The target is a replicative DNA helicase from Alphaproteobacteria, or possibly one domain of it. Its binding site centres on a loop that mixes hydrophobic and charged side chains, bordered by residues from nearby helices and strands.

Target sequence: MFSSAQKLLEEARIFPRKRCKWPGLLKQEATHRPCVVEDISVGGCRIATNTKGLVQNQRITIEIESRKLRFYGELRWIRSGEAGVEFLYMD

The starting binder, an antibody Fv: VH: EVQLVQSGAEVKKPGSSVKVSCKASGGTSSYLNISWVRQAPGQGLEWMGAILTRLDLTNYAQKFQGRVTITADESTSTAYMELSSLRSEDTAVYYCARFIIKSGALAYWGQGTLVTVSS VL: NFMLTQPHSVSESPGKTVTISCTRSSGGIDLGYVQWYQQRPGSAPTTVIYEYRKLFSGVPDRFSGSIDSSSNSASLTISGLKTEDEADYYCQSVDDTKHYGVFGGGTKLTVL

Backbone model:
Amino acid sequence: MFSSAQKLLEEARIFPRKRCKWPGLLKQEATHRPCVVEDISVGGCRIATNTKGLVQNQRITIEIESRKLRFYGELRWIRSGEAGVEFLYMD
Amino acid sequence: EVQLVQSGAEVKKPGSSVKVSCKASGGTSSYLNISWVRQAPGQGLEWMGAILTRLDLTNYAQKFQGRVTITADESTSTAYMELSSLRSEDTAVYYCARFIIKSGALAYWGQGTLVTVSS
Amino acid sequence: NFMLTQPHSVSESPGKTVTISCTRSSGGIDLGYVQWYQQRPGSAPTTVIYEYRKLFSGVPDRFSGSIDSSSNSASLTISGLKTEDEADYYCQSVDDTKHYGVFGGGTKLTVL
């Protein structure tokens, strides 16, 4: 899905991906659905969620209430039951 | 503009530990994104590790793994670097720096803390 | 791991242009952003260039950064050289596979 050039543009990660299990809410326009963040880095995360109706490159928000985190990002890849998110910024 | 103010110089004996503090002020963010870098006398810069409190992320250079601990207290806007089992070759100026999350670039630097390890 | 190699020293006259190279030993120079830092004697480093060629806030535009894939290097160029530019310059990149920062050995710039 991602080209080598796109991967290079996501570079400069001084932290390895960290495995986690952070329950959250995936927001897509007017719809909300539960998700679980299953790994995270400074540039993105992988979430477990129902992927019906999700579209690659769509702008989304992930909220993790327990940690008072809000991520604004884009869906980079979508698989059955999981998706990859690239962060644009966070609150 | 972000300012980073570090704790004062320390003289330590071999085998002991040192804990250097780095207080951030003037920023608009409540989280801490701090890297630690050292410089031995007459030598270049050496990256030691980093912390990003917002995402609960910490990492260390392999050379220091097991001897360095980087922590932070968001309520006081202060990061800490503790180096244990000190040796004479750990004599250096220790810098903290606030990094740009996207690239890891060290944007703002503290004034440095001289740690001298001697018997 | 990779190393970043810089010339030990460079010198040039005021008003001239100097270029400091930073050569990556393995993997492509385009696989990790390169930053440049300036350190005057007795002072902490300050940031000059980040993300290959972006000028840090407050840095004069006579400083510029570039990369060259054929030589696998990044360069810092200082035009209109001033005596205040005399300092040590370090390049830096992040090792994406080991997730830690790598600094070049530093270059002492003398302005004569």

Binder residues carry the prefix H: or L: for the heavy or light chain, and target residues have no prefix. Numbering is sequential along each chain and follows no antibody scheme. All structures and outcomes here are computed predictions that only experiments could confirm. Each trial mutates the baseline, the best design so far.

## Trial 1

What happens when H:N33Y/H:T58I makes one position each in CDR-H1 and CDR-H2 larger and more hydrophobic?

The variant roughly matches the baseline in silico and is not kept. Neither H:Asn33 nor its tyrosine replacement makes a lasting target contact, and H:Ile58 only grazes Phe15, as the threonine does. H:Tyr31 gains a contact with Met90, but the mutated positions seem too peripheral to matter much.

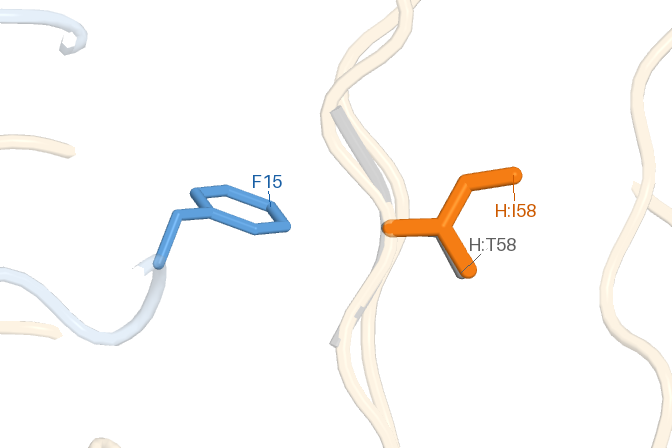
H:T58I beside Phe15, with the old side chain in gray, the new one in orange and the target in blue. Here and below, any dashes link polar atoms that lie close in one sampled model; the text counts only contacts that most of the models share.

## Trial 2

How does the design respond to H:L57K/L:Y33G, which adds a charge to CDR-H2 and removes a ring from CDR-L1?

It underperforms by a wide margin in silico. In the baseline, H:Leu57 lies against Phe15 and Lys18, while L:Tyr33 brushes Leu9, Glu11 and Ala12. The variant cannot be placed reliably on the target. A lysine beside Lys18 plausibly brings repulsion, though the flexible glycine may also contribute.

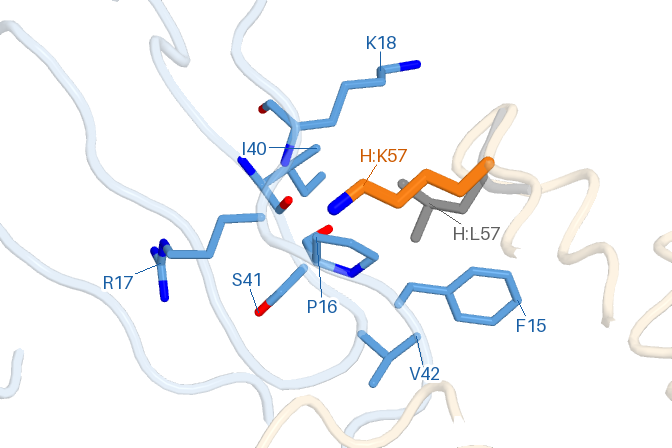
H:L57K laid onto the baseline pose, near Phe15, Pro16, Lys18 and Val42.

## Trial 3

What does H:I51F/H:N59V, a pair of CDR-H2 mutations, do?

This pair underperforms the baseline in silico. H:Ile51 hardly reaches Phe15, but H:Asn59 hydrogen-bonds to the Ile14 backbone and rests against Phe15 and Pro16. The new contacts are uncertain. Valine's side chain cannot form that bond, a likely cost, and the bulkier phenylalanine could also disturb the loop.

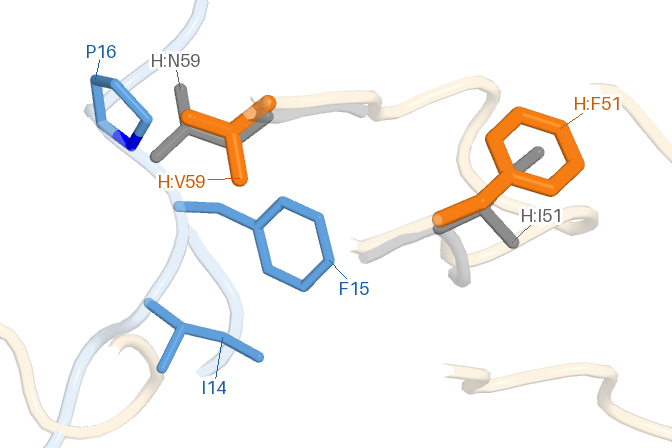
H:I51F/H:N59V overlaid on the baseline pose, with Ile14, Phe15 and Pro16.

## Trial 4

Do the conservative CDR-H2 exchanges H:I51V/H:L57I make a difference?

Yes, the variant underperforms in silico, and no dependable binding geometry emerges. Isoleucine branches closer to the backbone than leucine, so it may fit poorly where H:Leu57 meets Phe15 and Lys18. Shortening H:Ile51, despite its marginal contact with Phe15, could matter too.

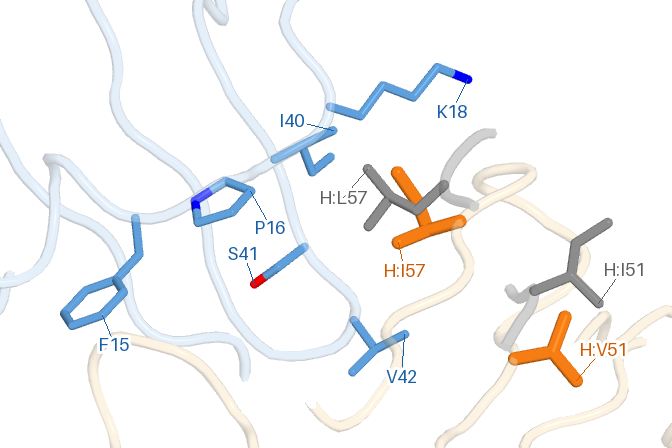
H:I51V/H:L57I with target residues including Phe15, Lys18 and Val42.

## Trial 5

What follows from H:L52I/H:N59V, which puts two beta-branched residues into CDR-H2?

The baseline outperforms this variant in silico. H:Leu52 and H:Asn59 both contact Phe15, and their replacements have no well-defined place on the target. Loss of the asparagine's bond to Ile14 is again a candidate cause, inseparable here from the change of shape at H:Leu52.

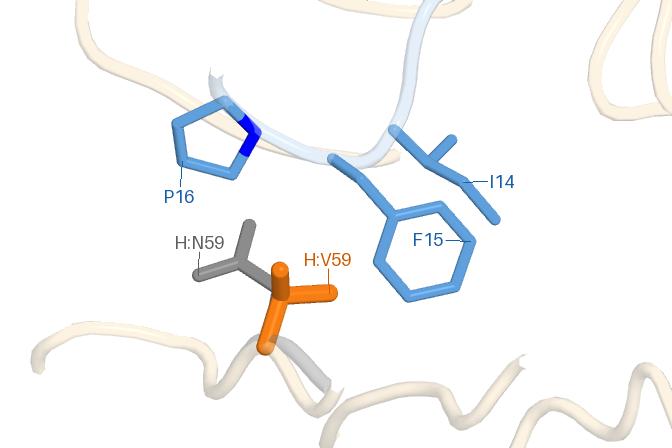
H:N59V laid onto the baseline pose, beside Ile14, Phe15 and Pro16.

## Trial 6

How does H:N59T/L:D96H fare, with polar replacements in CDR-H2 and CDR-L3?

In silico, it underperforms, and its placement is unresolved. Histidine removes the negative charge that L:Asp96 holds near Glu11, which in principle should help. However, threonine may be too short to reproduce the bond from H:Asn59 to Ile14, or the histidine ring may fit badly.

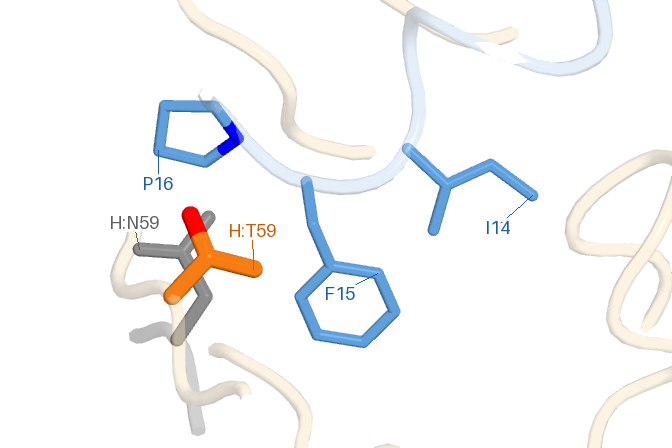
H:N59T with Ile14, Phe15 and Pro16.

## Trial 7

What is the effect of H:R54L/L:H99Y, in CDR-H2 and CDR-L3?

The result is about level in silico, so the baseline stays. H:Arg54 hydrogen-bonds to the backbones of Lys68 and Asp91 and touches Leu69; leucine gives up those bonds and lies against Leu69 and Met90. Tyrosine keeps the contacts of L:His99 with Ile14, Phe15 and Pro16 but loses its bond to the Arg13 backbone. Added hydrophobic packing may offset the missing bonds.

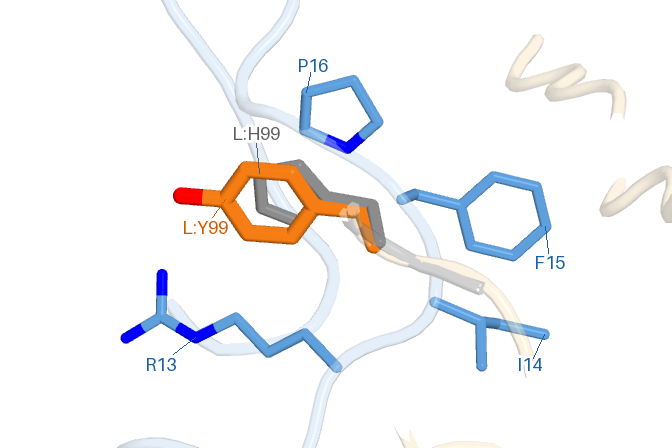
L:H99Y alongside Arg13, Ile14, Phe15 and Pro16.

## Trial 8

Where does H:A50Y/L:Y52H, changing the second CDR of each chain, leave the design?

It underperforms the baseline in silico and has no trustworthy pose. L:Tyr52 makes no stable target contact, whereas the small H:Ala50 sits directly against Phe15. Crowding by the much larger tyrosine is a reasonable explanation, although the pair does not isolate it.

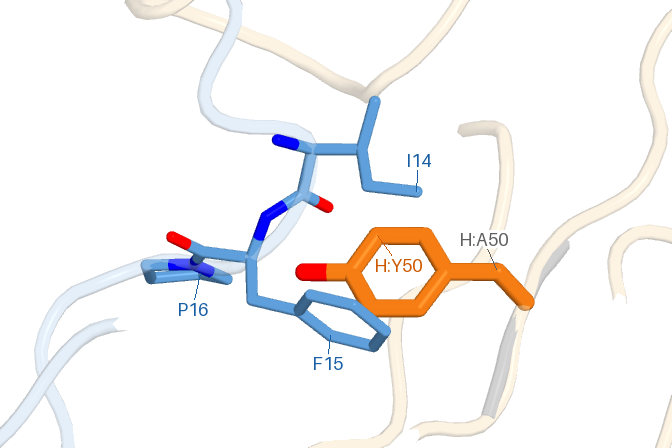
H:A50Y overlaid on the baseline pose, near Ile14, Phe15 and Pro16.

## Trial 9

What if H:D56I alone swaps a CDR-H2 acid for a hydrophobic residue?

The variant heavily underperforms in silico. H:Asp56 holds Lys18 through both a salt bridge and a backbone hydrogen bond, and with isoleucine the complex cannot be modelled convincingly. Because this mutation stands alone, it suggests that pairing with the charge of Lys18 is important.

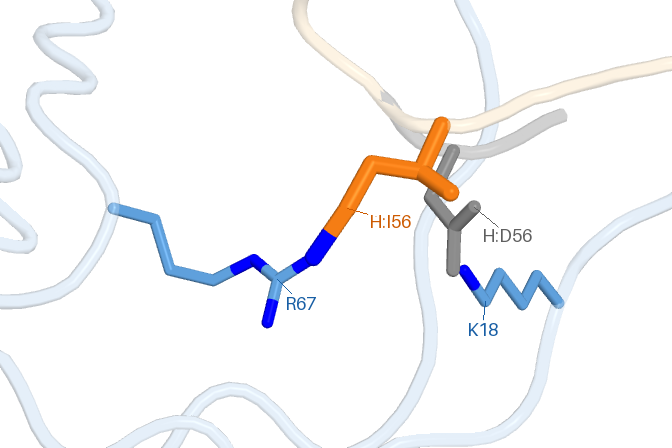
H:D56I with Lys18 and Arg67.

## Trial 10

How much changes when L:D96N turns a CDR-L3 acid into its amide?

This variant far outperforms the baseline in silico and replaces it. L:Asp96 sits close to the similarly charged Glu11, whereas neutral asparagine contacts Arg13 and hydrogen-bonds to its backbone. Elsewhere, H:Lys102 gains a backbone-to-backbone bond with Ala12, and L:Tyr33 settles against Glu10. The amide probably helps in two ways, relieving repulsion and supplying a hydrogen-bond donor at almost the same size.

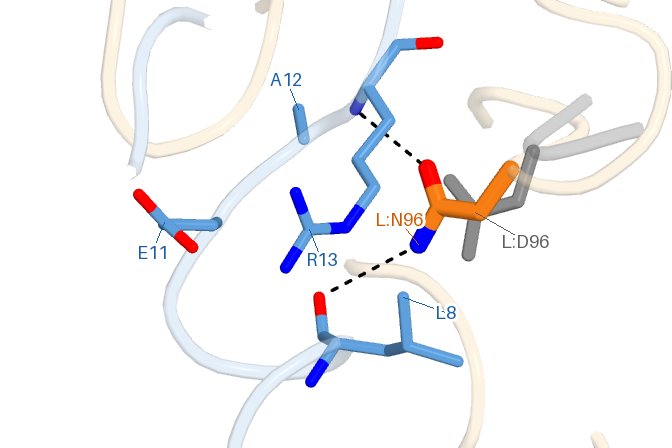
L:D96N among Leu8, Glu11, Ala12 and Arg13.

## Trial 11

With L:Asn96 in place, what does H:A107I/L:H99Y do in the two CDR3 loops?

It underperforms the new baseline in silico. Neither H:Ala107 nor the isoleucine engages the target steadily. L:His99 bonds to the Arg13 backbone and lies along Arg13 through Pro16, but here tyrosine holds none of those contacts, and L:Tyr33 loses its packing with Glu10. The histidine's removal is the likelier cause, though trial 7 suggests that its cost depends on context.

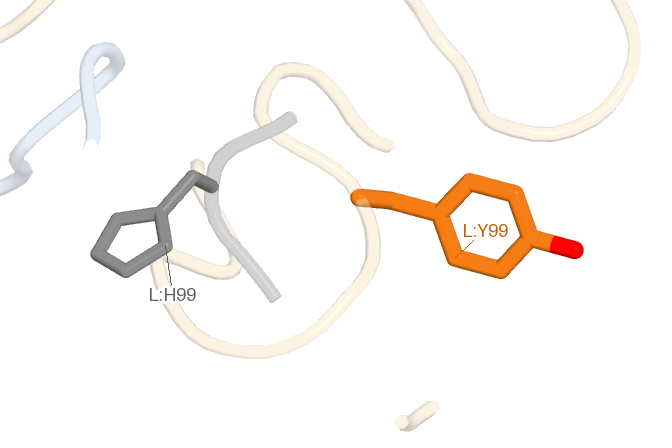
L:H99Y with the earlier binder laid onto the new pose and no target residue drawn.

## Trial 12

What does L:H99V, on its own, reveal about this CDR-L3 position?

Valine underperforms histidine by a large margin in silico, leaving the binding mode undetermined. Its short side chain cannot hydrogen-bond to the Arg13 backbone and probably cannot cover Ile14, Phe15 and Pro16 as a ring can.

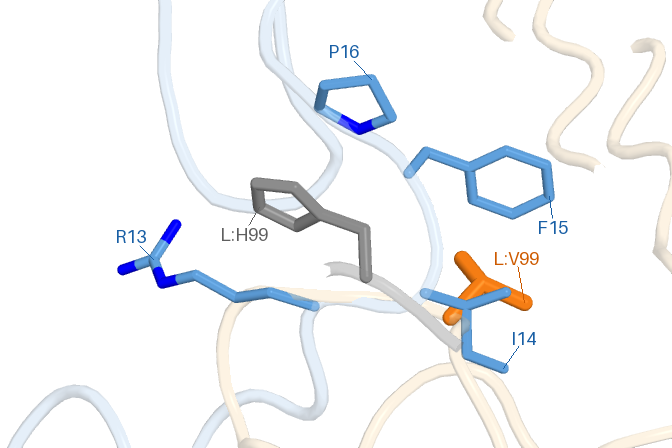
L:H99V laid onto the baseline pose, with Arg13, Ile14, Phe15 and Pro16.

## Trial 13

How does H:S103W, a large aromatic addition to CDR-H3, perform?

It underperforms in silico. H:Ser103 only skims Ala12, while tryptophan reaches Glu10 and Glu11. Meanwhile, H:Lys102 loses its backbone bond with Ala12, and L:Asn96 no longer packs against Arg13. Covering acidic residues with a ring appears to be poor compensation for those losses.

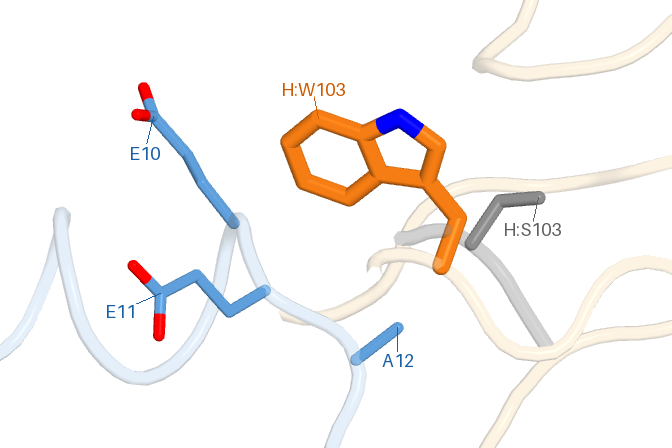
H:S103W next to Glu10, Glu11 and Ala12.

## Trial 14

What comes of H:L55V, which shortens a CDR-H2 side chain by one carbon?

The baseline greatly outperforms it in silico. In the baseline, H:Leu55 reaches Leu69 and Met90 while its backbone bonds to Lys18. The valine variant has no reliable placement. Its shorter, beta-branched side chain may miss the hydrophobic patch or alter the backbone that meets Lys18.

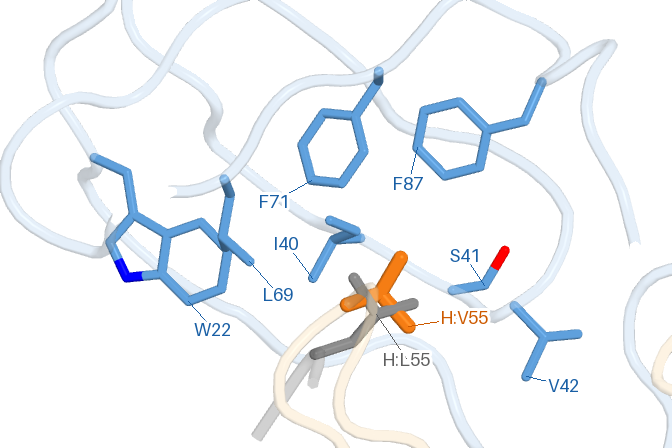
H:L55V with target residues including Trp22, Val42, Leu69 and Phe71.

## Trial 15

What results from H:R54L/L:Y100A, which removes a charge from CDR-H2 and a ring from CDR-L3?

The pair outperforms the baseline in silico, and both mutations are carried forward. H:Arg54 at this stage touches Leu69, Met90 and Asp91, without its earlier hydrogen bonds. Leucine retains the hydrophobic partners, Leu69 and Met90, and may suit them better. Neither L:Tyr100 nor alanine contacts the target consistently, but an indirect effect is possible, so neither mutation earns sole credit.

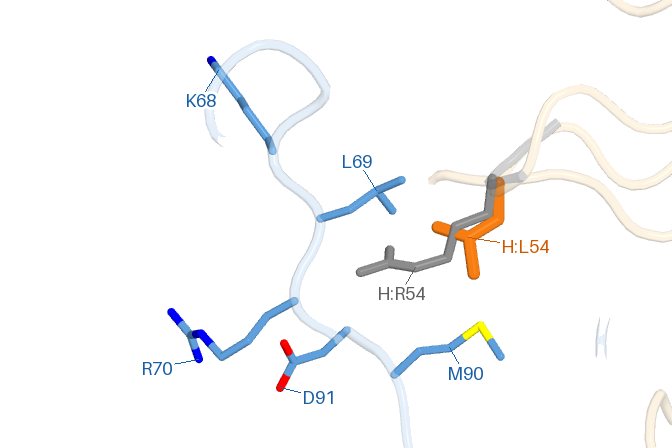
H:R54L near Lys68, Leu69, Met90 and Asp91.

## Trial 16

What happens when H:I101Q/L:N96L makes CDR-H3 more polar and CDR-L3 less so?

In silico, the variant severely underperforms the new baseline. H:Ile101 rests on Val42, whereas glutamine merely brushes Ala12. L:Asn96 now bonds to the backbones of Leu9, Glu11 and Arg13; leucine offers only packing against Leu8 and Arg13. Other contacts shift, with H:Lys102 gaining Glu10 and H:Leu54 losing Met90, for example. Each mutation plausibly mismatches the chemistry of its surroundings.

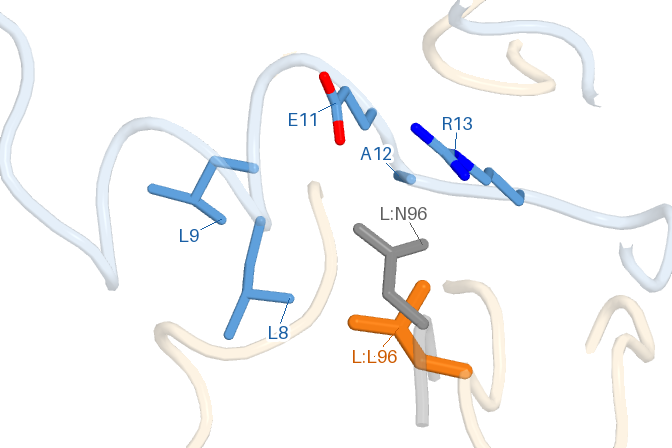
L:N96L among Leu8, Leu9, Glu11, Ala12 and Arg13.

## Trial 17

How does the combination H:N59I/L:H99Y, in CDR-H2 and CDR-L3, compare?

It underperforms markedly in silico, far behind the baseline, and its contacts cannot be assigned. H:Asn59 and L:His99 bond to the backbones of Ile14 and Arg13, respectively, and both touch Phamily neighbours Phe15 and Pro16. Replacing them together probably loosens adjacent holds on the same loop.

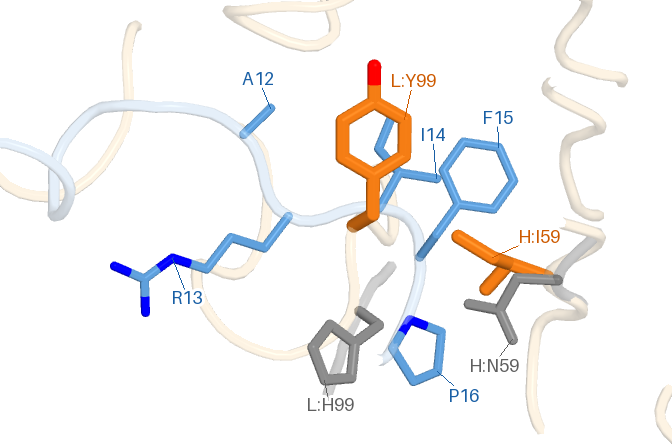
H:N59I/L:H99Y overlaid on the baseline pose, along Ala12 through Pro16.

## The resulting design

The best design is that of trial 15, carrying H:R54L/L:D96N/L:Y100A. It far outperforms the starting binder in silico, and its interface is predicted with moderate confidence.

Final sequence: VH: EVQLVQSGAEVKKPGSSVKVSCKASGGTSSYLNISWVRQAPGQGLEWMGAILTLLDLTNYAQKFQGRVTITADESTSTAYMELSSLRSEDTAVYYCARFIIKSGALAYWGQGTLVTVSS VL: NFMLTQPHSVSESPGKTVTISCTRSSGGIDLGYVQWYQQRPGSAPTTVIYEYRKLFSGVPDRFSGSIDSSSNSASLTISGLKTEDEADYYCQSVDNTKHAGVFGGGTKLTVL

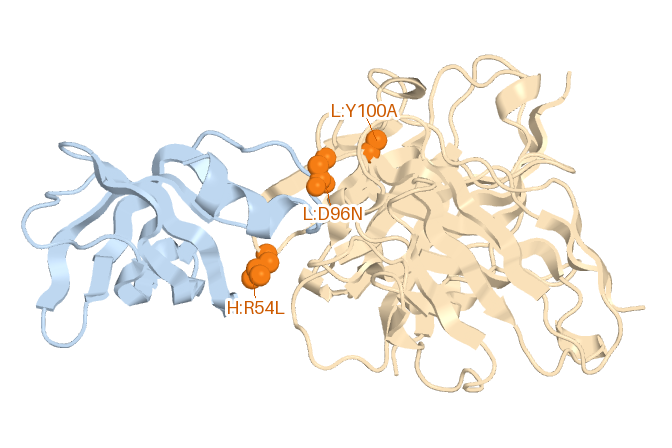
The final complex, with the target in pale blue, the binder in pale orange and the mutated side chains as orange spheres.

## What this target wants

The predictions favor a binder that surrounds Ile14 and Phe15 with hydrophobic side chains while hydrogen-bonding to the backbone of their loop. H:Trp47, H:Ala50, H:Leu52, H:Leu57, H:Phe99 and L:Val94 supply the packing. The amides of H:Asn59 and L:Asn96 and the polar ring of L:His99 supply bonds, joined by H:Lys102 and L:Tyr33. The clearest single gain comes from a neutral amide in place of an acid near Glu11.

They also favor an acid, H:Asp56, opposite Lys18, and aliphatic side chains with enough reach for the patch of Val42, Leu69, Phe71 and Met90. H:Leu55 has the most direct support there, while the evidence for H:Leu54 and H:Ile101 comes from paired mutations.

Single mutations argue against making H:Asp56 hydrophobic, shrinking H:Leu55 or L:His99 to valine, or putting tryptophan in place of H:Ser103. Less conclusively, the predictions for pairs disfavor replacing H:Asn59 or H:Leu57, enlarging H:Ala50, or making L:Asn96 hydrophobic.